Biochemist: The target is a zinc-binding alcohol dehydrogenase from Microbacteriaceae, possibly just one domain of it.

Target sequence: MHTEGSRSTWRAREDASRDVLVALYLRDALGVVDPSGLPRLLGTGLPAAPTPADEMTGWAWIRWWVSVVEPDSRIPALPEHATPAWESAVRRHLDDARTWADVAHQEYGIRLAERSFSGETGDADALVLTELVAEREAAAGTHADFDLRIEVLPLTTAGIWWIGDTAIAVDELLREKPDDYRAALAPIVERLVPSASDVAPPV

Starting minibinder, 78 residues: MLEQLFKGFPKETSEELMEGAKKAGLTQEQKKEIQEEVIQNANIYMEIYGNGEIKIIFHTEEDEEIALKIIKEAFKRA

Backbone model:
């Protein structure tokens, strides 16, 4: 383990970002289909089968979504109002979206506080990813070097989805089950840090 | 969690807060209440580093200032 700690440069950010929550609330309210195929949000009270957005509204939302998920992306940030119709649709729902997102973000923060990462149990739960990456580094004989964004969200289906090149969405109930979370993260980590067992060794 | 929140401040401030928490003799319930109040009023996220270090990061300087006020008021009430 002589090289492990001094040369490890990877990091991950875990959040339940208000911008992401607002954007997804608007997706569900307006009947937009996102590029990642994320499940619907749990607990919004919105109709299960909204009338699908028209093409221009869907396009405006998608461009905005890219700016939310990858703010340093070279894709230009979507203006909040691409047309008067888009602006009207957003204004109709934005207050409810913000109110719901504030509650969802607070609920995430409470769960984070309950998982205390200064205590024995909390530290172990917070370090699931670290342990998994360390295992893969050892198996691959390499150092991991990535910057991963993790969005923990109240989704109707358990799972993990890629929402950007180095960004994932995780269902909040899955996040609270350490063994299941570890199992779901394993293929994510393998993609970020290929192991010798996953790649035929060069001869 | 509360000590990880303290690590989100500049080093001198973090050390002062850790000493202050020791002096105040905070119970686990009091620590939890402070954490919850900070999280309800300041935007934070968690960073996990390859060396096993975990930090709570404040999104803005305003969030940091709000958190500091909450923590210091809680020390006075303990």
């Amino acid at each position: 383990m002589h090289t492990e700690g001094s040369r490890s440069t990877w990091r991950a950010r875990e959040d339940a970002s208000r911008d992401v929550l607002v954007a997804l609330y608007l997706r569900d309210a307006l009947g937009v289909v996102d590029p990642s195929g994320l499940p619907r949000l749990l607990g919004t009270g919105l109709p299960a089968a909204p009338t699908p957005a028209d093409e221009m509204t869907g396009w405006a939302w998608i461009r905005w979504w890219v700016s939310v998920v990858e703010p340093d992306s070279r894709i230009p940030a979507l203006p909040e109002h691409a047309t008067p119709a888009w602006e009207s649709a957003v204004r109709r729902h934005l207050d409810d979206a913000r109110t719901w997102a504030d509650v969802a973000h607070q609920e995430y923060g409470i769960r984070l506080a309950e998982r205390s990462f200064s205590g024995e149990t909390g530290d172990a739960d917070a370090l699931v990813l670290t342990e998994l990456v360390a295992e893969r580094e050892a198996a691959a004989g390499t150092h991991a070097d990535f910057d991963l964004r993790i969005e923990v969200l109240p989704l109707t289906t358990a799972g993990i989805w890629w929402i950007g090149d180095t960004a994932i969405a995780v269902d909040e109930l899955l996040r609270e089950k350490p063994d299941d979370y570890r199992a779901a993260l394993a293929p994510i980590v393998e993609r970020l840090v290929p192991s010798a067992s996953d790649v035929a060794p060069p001869v | 969690m509360l000590e990880q929140l303290f690590k989100g401040f500049p080093k001198e401030t973090s050390e002062e807060l850790m000493e202050g928490a020791k002096k105040a003799g905070l119970t686990q319930e009091q620590k939890k209440e402070i954490q919850e109040e900070v999280i309800q009023n300041a935007n934070i996220y968690m960073e996990i580093y390859g060396n096993g270090e975990i930090k709570i990061i404040f999104h803005t300087e305003e969030d940091e200032e709000i958190a500091l006020k909450i923590i210091k008021e809680a020390f006075k009430r303990a």

Where does the binder sit?

Structural biologist: Along the target's strand from Arg11 to Asp15, and against neighbouring helices. Every structure and outcome here is a model's prediction, plausible but unverified by measurement.

Biochemist: Call the best design so far the baseline. Is N43S/Y49D predicted to improve on the start?

Structural biologist: Yes, and it becomes the baseline. Ser43, in a binder loop, keeps asparagine's hydrogen bond to target Arg18 and adds one to His105. On the binder's first strand, Asp49 lies against target Arg11 as tyrosine did, adding contact with Ser8 and a backbone hydrogen bond to Thr130. Either replacement could be responsible.

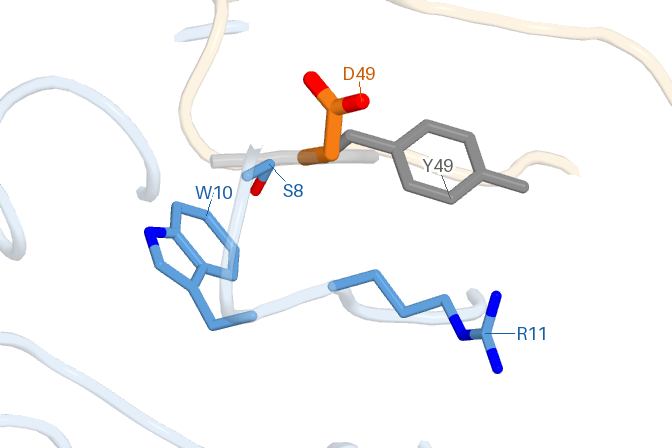
Y49D, with the old side chain gray, the new one orange, and target Ser8, Trp10 and Arg11 blue. In every panel, a dashed line is a polar contact in that particular model; a bond that most other predictions lack is treated as absent in the text.

Biochemist: Where does M1S/M46K/N51D stand relative to the baseline?

Structural biologist: Behind it in predicted binding. Lys46 forms a salt bridge with target Asp125, but puts positive charge near Arg175 and against hydrophobic Leu112, which may be costly. Ser1 also gives up methionine's packing on the target helix, while Asp51 remains peripheral.

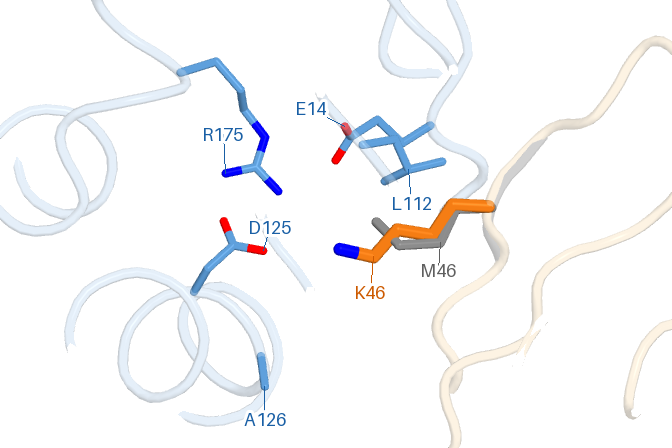
M46K among target Glu14, Leu112, Asp125 and Arg175.

Biochemist: My colleague expects E47S/N51A to bind more poorly than the baseline. Is that so?

Structural biologist: Yes, the prediction agrees. Serine seems too short to replace Glu47 against target Arg11, and Ala51 loses a faint loop contact. Between them, binder Asp49 loses its packing and backbone hydrogen bond.

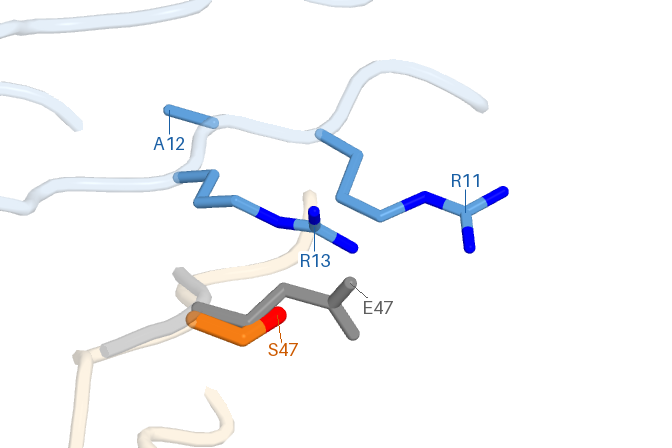
E47S opposite target Arg11, Ala12 and Arg13.

Biochemist: Is M1S alone a predicted improvement?

Structural biologist: No, roughly equal, so the baseline stays. Methionine's packing on target Ala113, Ser116 and Phe117 gives way to a backbone hydrogen bond with Ser116, apparently an even trade.

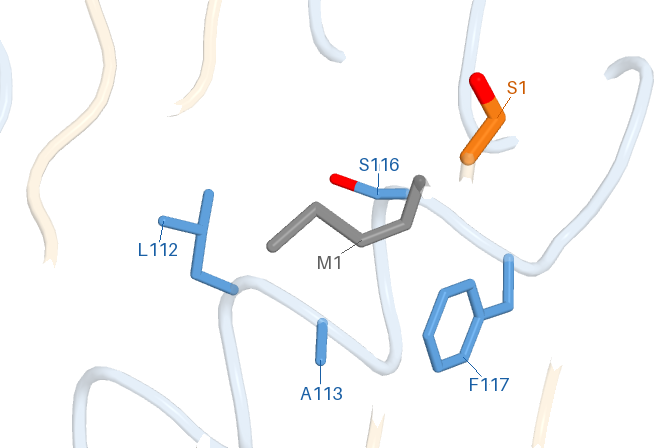
M1S near target Ala113, Ser116 and Phe117.

Biochemist: Where does Y45D/E47K stand?

Structural biologist: Far behind in predicted binding, and the model cannot place this design reliably. In the baseline, Tyr45 rests on target Arg13 and Asp15, and Glu47 on target Arg11. The replacements would put like charges near Asp15 and Arg11, so repulsion is a reasonable guess.

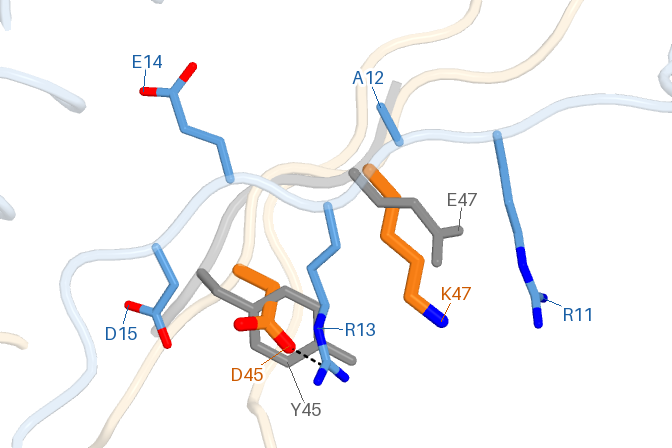
Y45D/E47K with the target strand from Arg11 to Asp15.

Biochemist: Is D49Y/N51D expected to bind more poorly, as my colleague thinks?

Structural biologist: No, predicted binding is comparable, and the baseline stays. Tyr49 keeps contact with target Arg11 but loses the packing on Ser8 and the bond to Thr130. That hints that binder Ser43 mattered more in the first design.

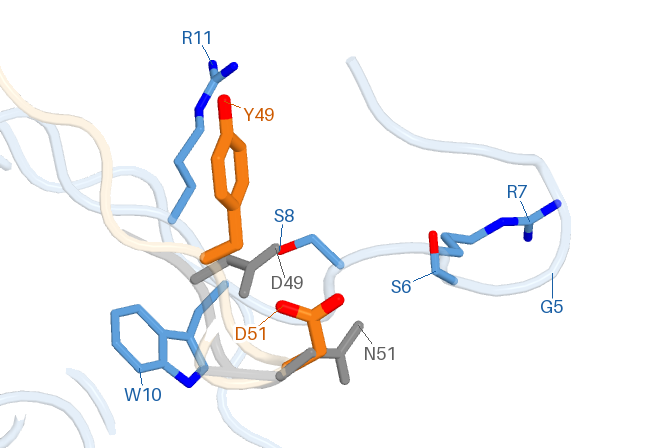
D49Y/N51D near target Ser8, Trp10 and Arg11.

Biochemist: Is I39A predicted to be an improvement?

Structural biologist: Yes, and it is carried forward. On the binder's third helix, isoleucine meets target Gly109 and Ala113, whereas alanine meets Ile110. Binder Gln40 now reaches Ile110 too, and binder Ile44 settles on target Gly109 and Leu112. The smaller side chain probably lets its neighbours come closer.

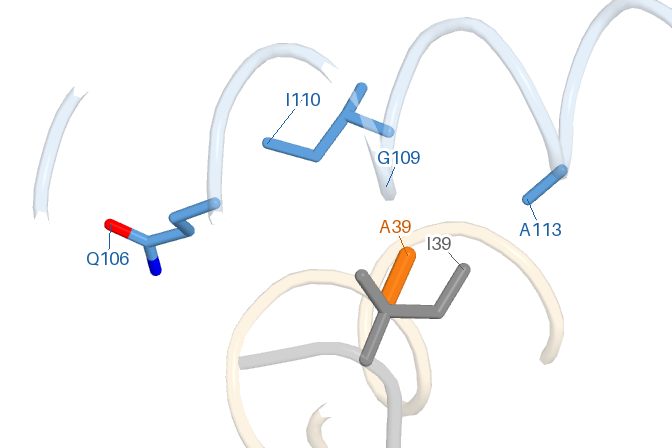
I39A facing target Gly109, Ile110 and Ala113.

Biochemist: Where does D49H/N51D stand against that baseline?

Structural biologist: Level in the prediction, so it is not kept. His49 leans on target Arg11, which aspartate only grazes in this baseline, and Asp51 gains a backbone hydrogen bond to target Ser8. Binder Glu47 loses its salt bridge to Arg11, perhaps cancelling those gains.

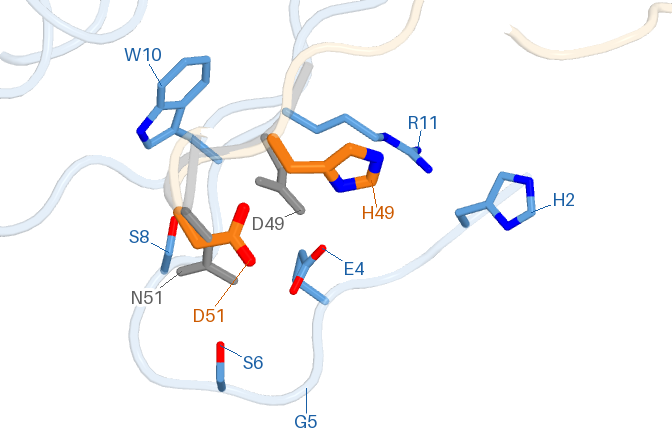
D49H/N51D beside target Ser8, Trp10 and Arg11.

Biochemist: My colleague predicts weaker binding for N41A. Does the model agree?

Structural biologist: No, computed binding is comparable, and Asn41 stays. Neither side chain at this helical position makes lasting contact with the target.

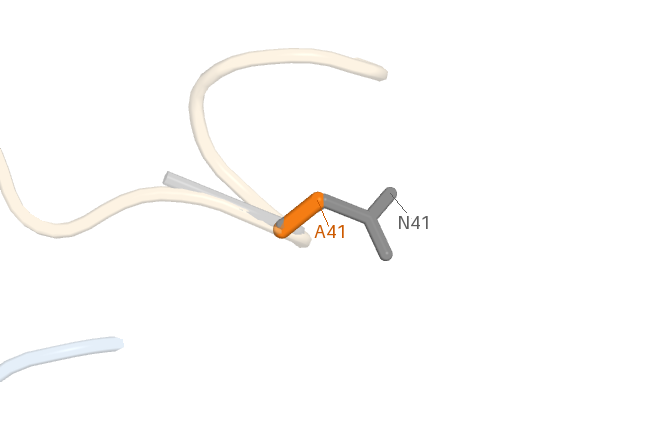
N41A, with no target residue close enough to draw.

Biochemist: Is M1S/E36L expected to improve on the baseline?

Structural biologist: Yes, and both replacements are kept. Glu36, on the third helix, sits near the like charge of target Glu114; leucine removes that pairing and lies against Glu114 and Phe117. Ser1 makes a backbone hydrogen bond to target Ser116. Since M1S alone is neutral on an earlier baseline, Leu36 is the likelier cause.

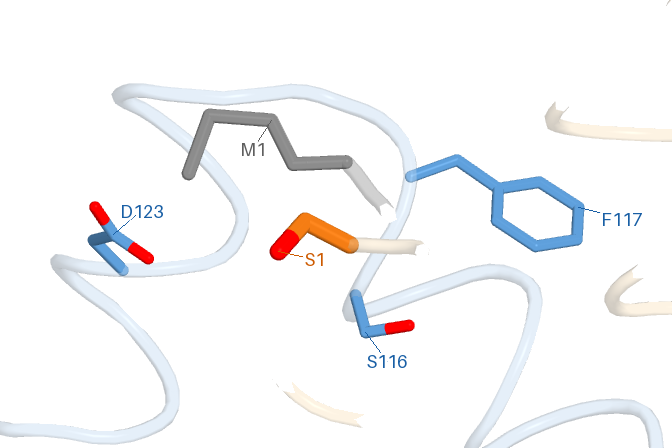
M1S beside target Ser116, Phe117 and Asp123.

Biochemist: Where does L36G/S43T fall?

Structural biologist: Far behind, by prediction. Gly36 gives up leucine's packing and may loosen the binder's helix. Thr43 touches target His105 but lacks serine's hydrogen bonds to it and Arg18, perhaps because the added methyl group misaligns the hydroxyl. The two effects cannot be separated.

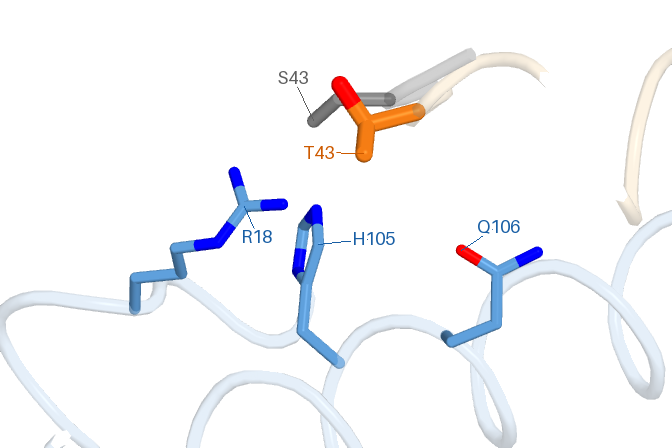
S43T near target Arg18, His105 and Gln106.

Biochemist: Would Q4H be predicted to bind more poorly, as my colleague suspects?

Structural biologist: No, about equally, so Gln4 stays. Histidine loses the first helix's hydrogen bond to target Asp123, but new packing elsewhere, on Asp123, Ala126 and Leu129, may compensate.

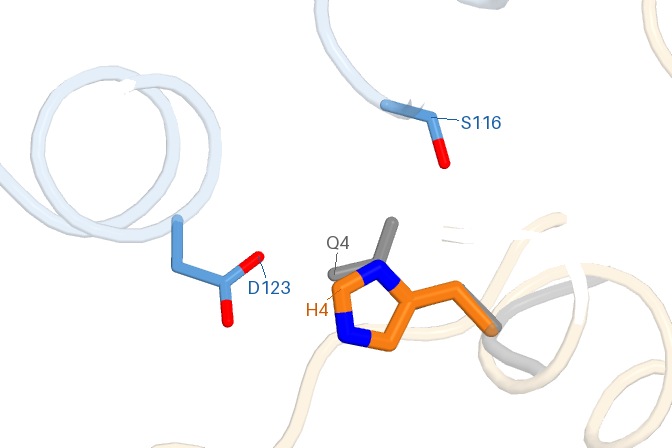
Q4H near target Ser116 and Asp123.

Biochemist: Is D49A/H59N a predicted improvement?

Structural biologist: No, a step backward. Ala49 loses aspartate's packing on target Ser8 and backbone hydrogen bond to Thr130, and binder Gly50 loses its bond to Ser8. In a separate binder loop, Asn59 lacks histidine's hydrogen bond to target Asp15.

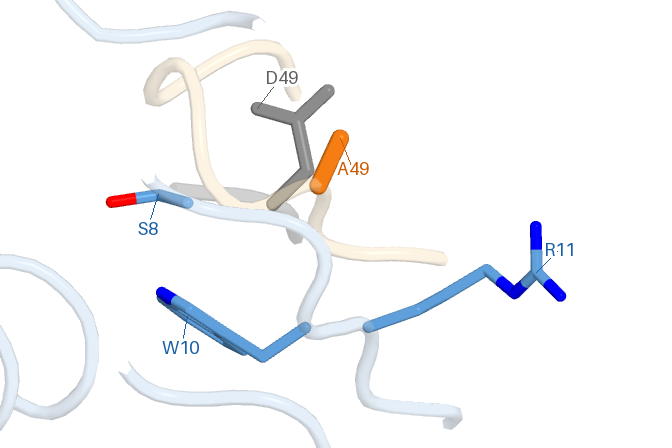
D49A beside target Ser8, Trp10 and Arg11.

Biochemist: Where does S1N stand?

Structural biologist: Level in modelled binding, so Ser1 stays. Both residues bond to target Ser116 through backbone atoms, which may explain why the side chain matters little.

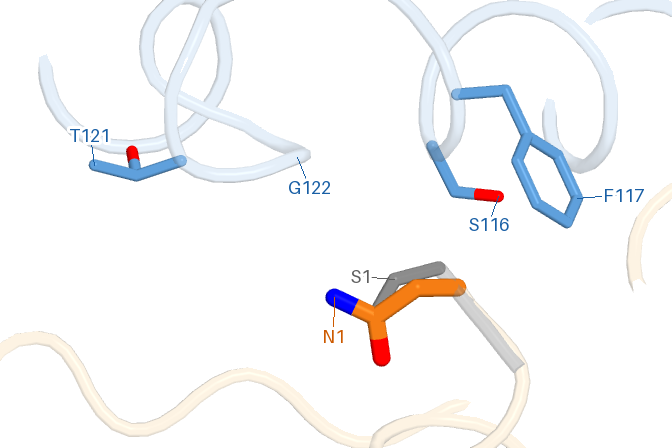
S1N near target Ser116 and Phe117.

Biochemist: My colleague expects Q35L/Y45M/M46L to bind more poorly. Is that so?

Structural biologist: No, it is predicted to bind more strongly and becomes the baseline. Leu35 trades glutamine's hydrogen bond to target Ser116 for nonpolar contact with Ala113, still touching Phe117. Met45 keeps target Asp15 but leaves Arg13, which binder Glu47 now meets. Leu46 preserves methionine's backbone pairing with target Glu14 and packing on Leu112. A better hydrophobic fit is plausible, though no replacement is isolated.

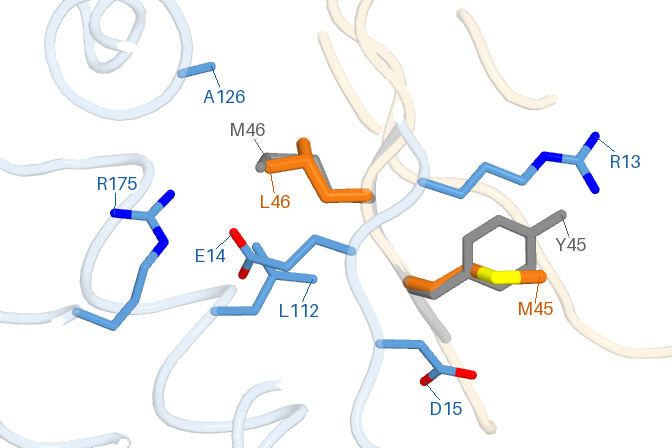
Y45M/M46L with target Arg13, Glu14, Asp15 and Leu112.

Biochemist: Is N51T/H59N predicted to improve on that?

Structural biologist: No, roughly equal, and it is not kept. Thr51 loses only glancing contacts, and Asn59 again drops the bond to target Asp15. That bond looks dispensable, which points tentatively to Ala49 in the D49A/H59N setback.

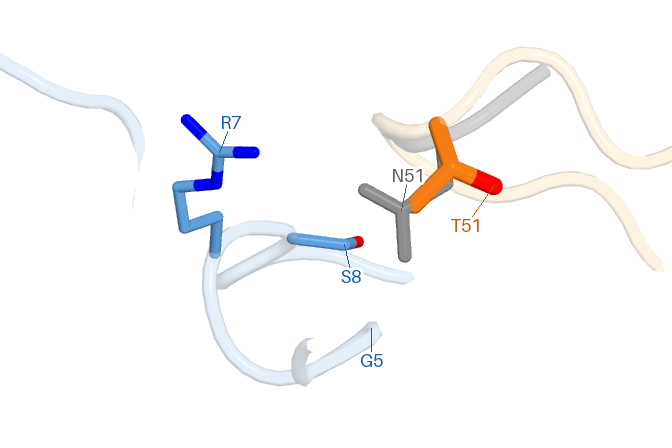
N51T near target Gly5, Arg7 and Ser8.

Biochemist: Which design is best overall?

Structural biologist: M1S/Q35L/E36L/I39A/N43S/Y45M/M46L/Y49D. It is predicted to bind far better than the start, with a confidently modelled interface.

Final sequence: SLEQLFKGFPKETSEELMEGAKKAGLTQEQKKEILLEVAQNASIMLEIDGNGEIKIIFHTEEDEEIALKIIKEAFKRA

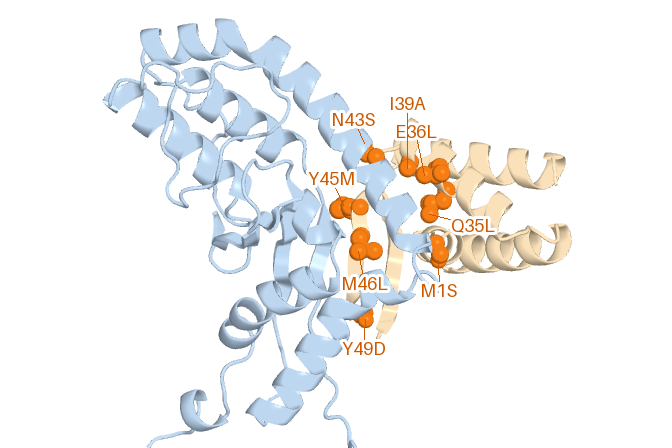
The final complex, with the target pale blue, the binder pale orange, and side chains that differ from the start as orange spheres.

Biochemist: What does this target want from a binder?

Structural biologist: The predictions favor a strand whose backbone pairs with target Glu14 and Ala12 through binder positions 46 and 48. Hydrophobic side chains at binder 44, 46 and 48 cover target Leu112, Trp10 and Leu129, while binder Glu47 complements target Arg11 and Arg13.

Against the target helix, they favor a small residue at binder 39, and serine at 43 to bond with target His105 and nearby Arg18. Leucines at binder 35 and 36 appear to suit the surface around target Phe117. Leu36 is not a main contact in the final complex, so removing the negative charge may be its chief value.

Binder positions 1, 4, 41, 51 and 59 tolerate some change, and 49 accepts aspartate, tyrosine or histidine. The predictions disfavor designs with aspartate at 45 plus lysine at 47, or glycine at 36 plus threonine at 43. Lysine at 46, serine at 47 and alanine at 49 also look best avoided, though each appears only alongside other replacements.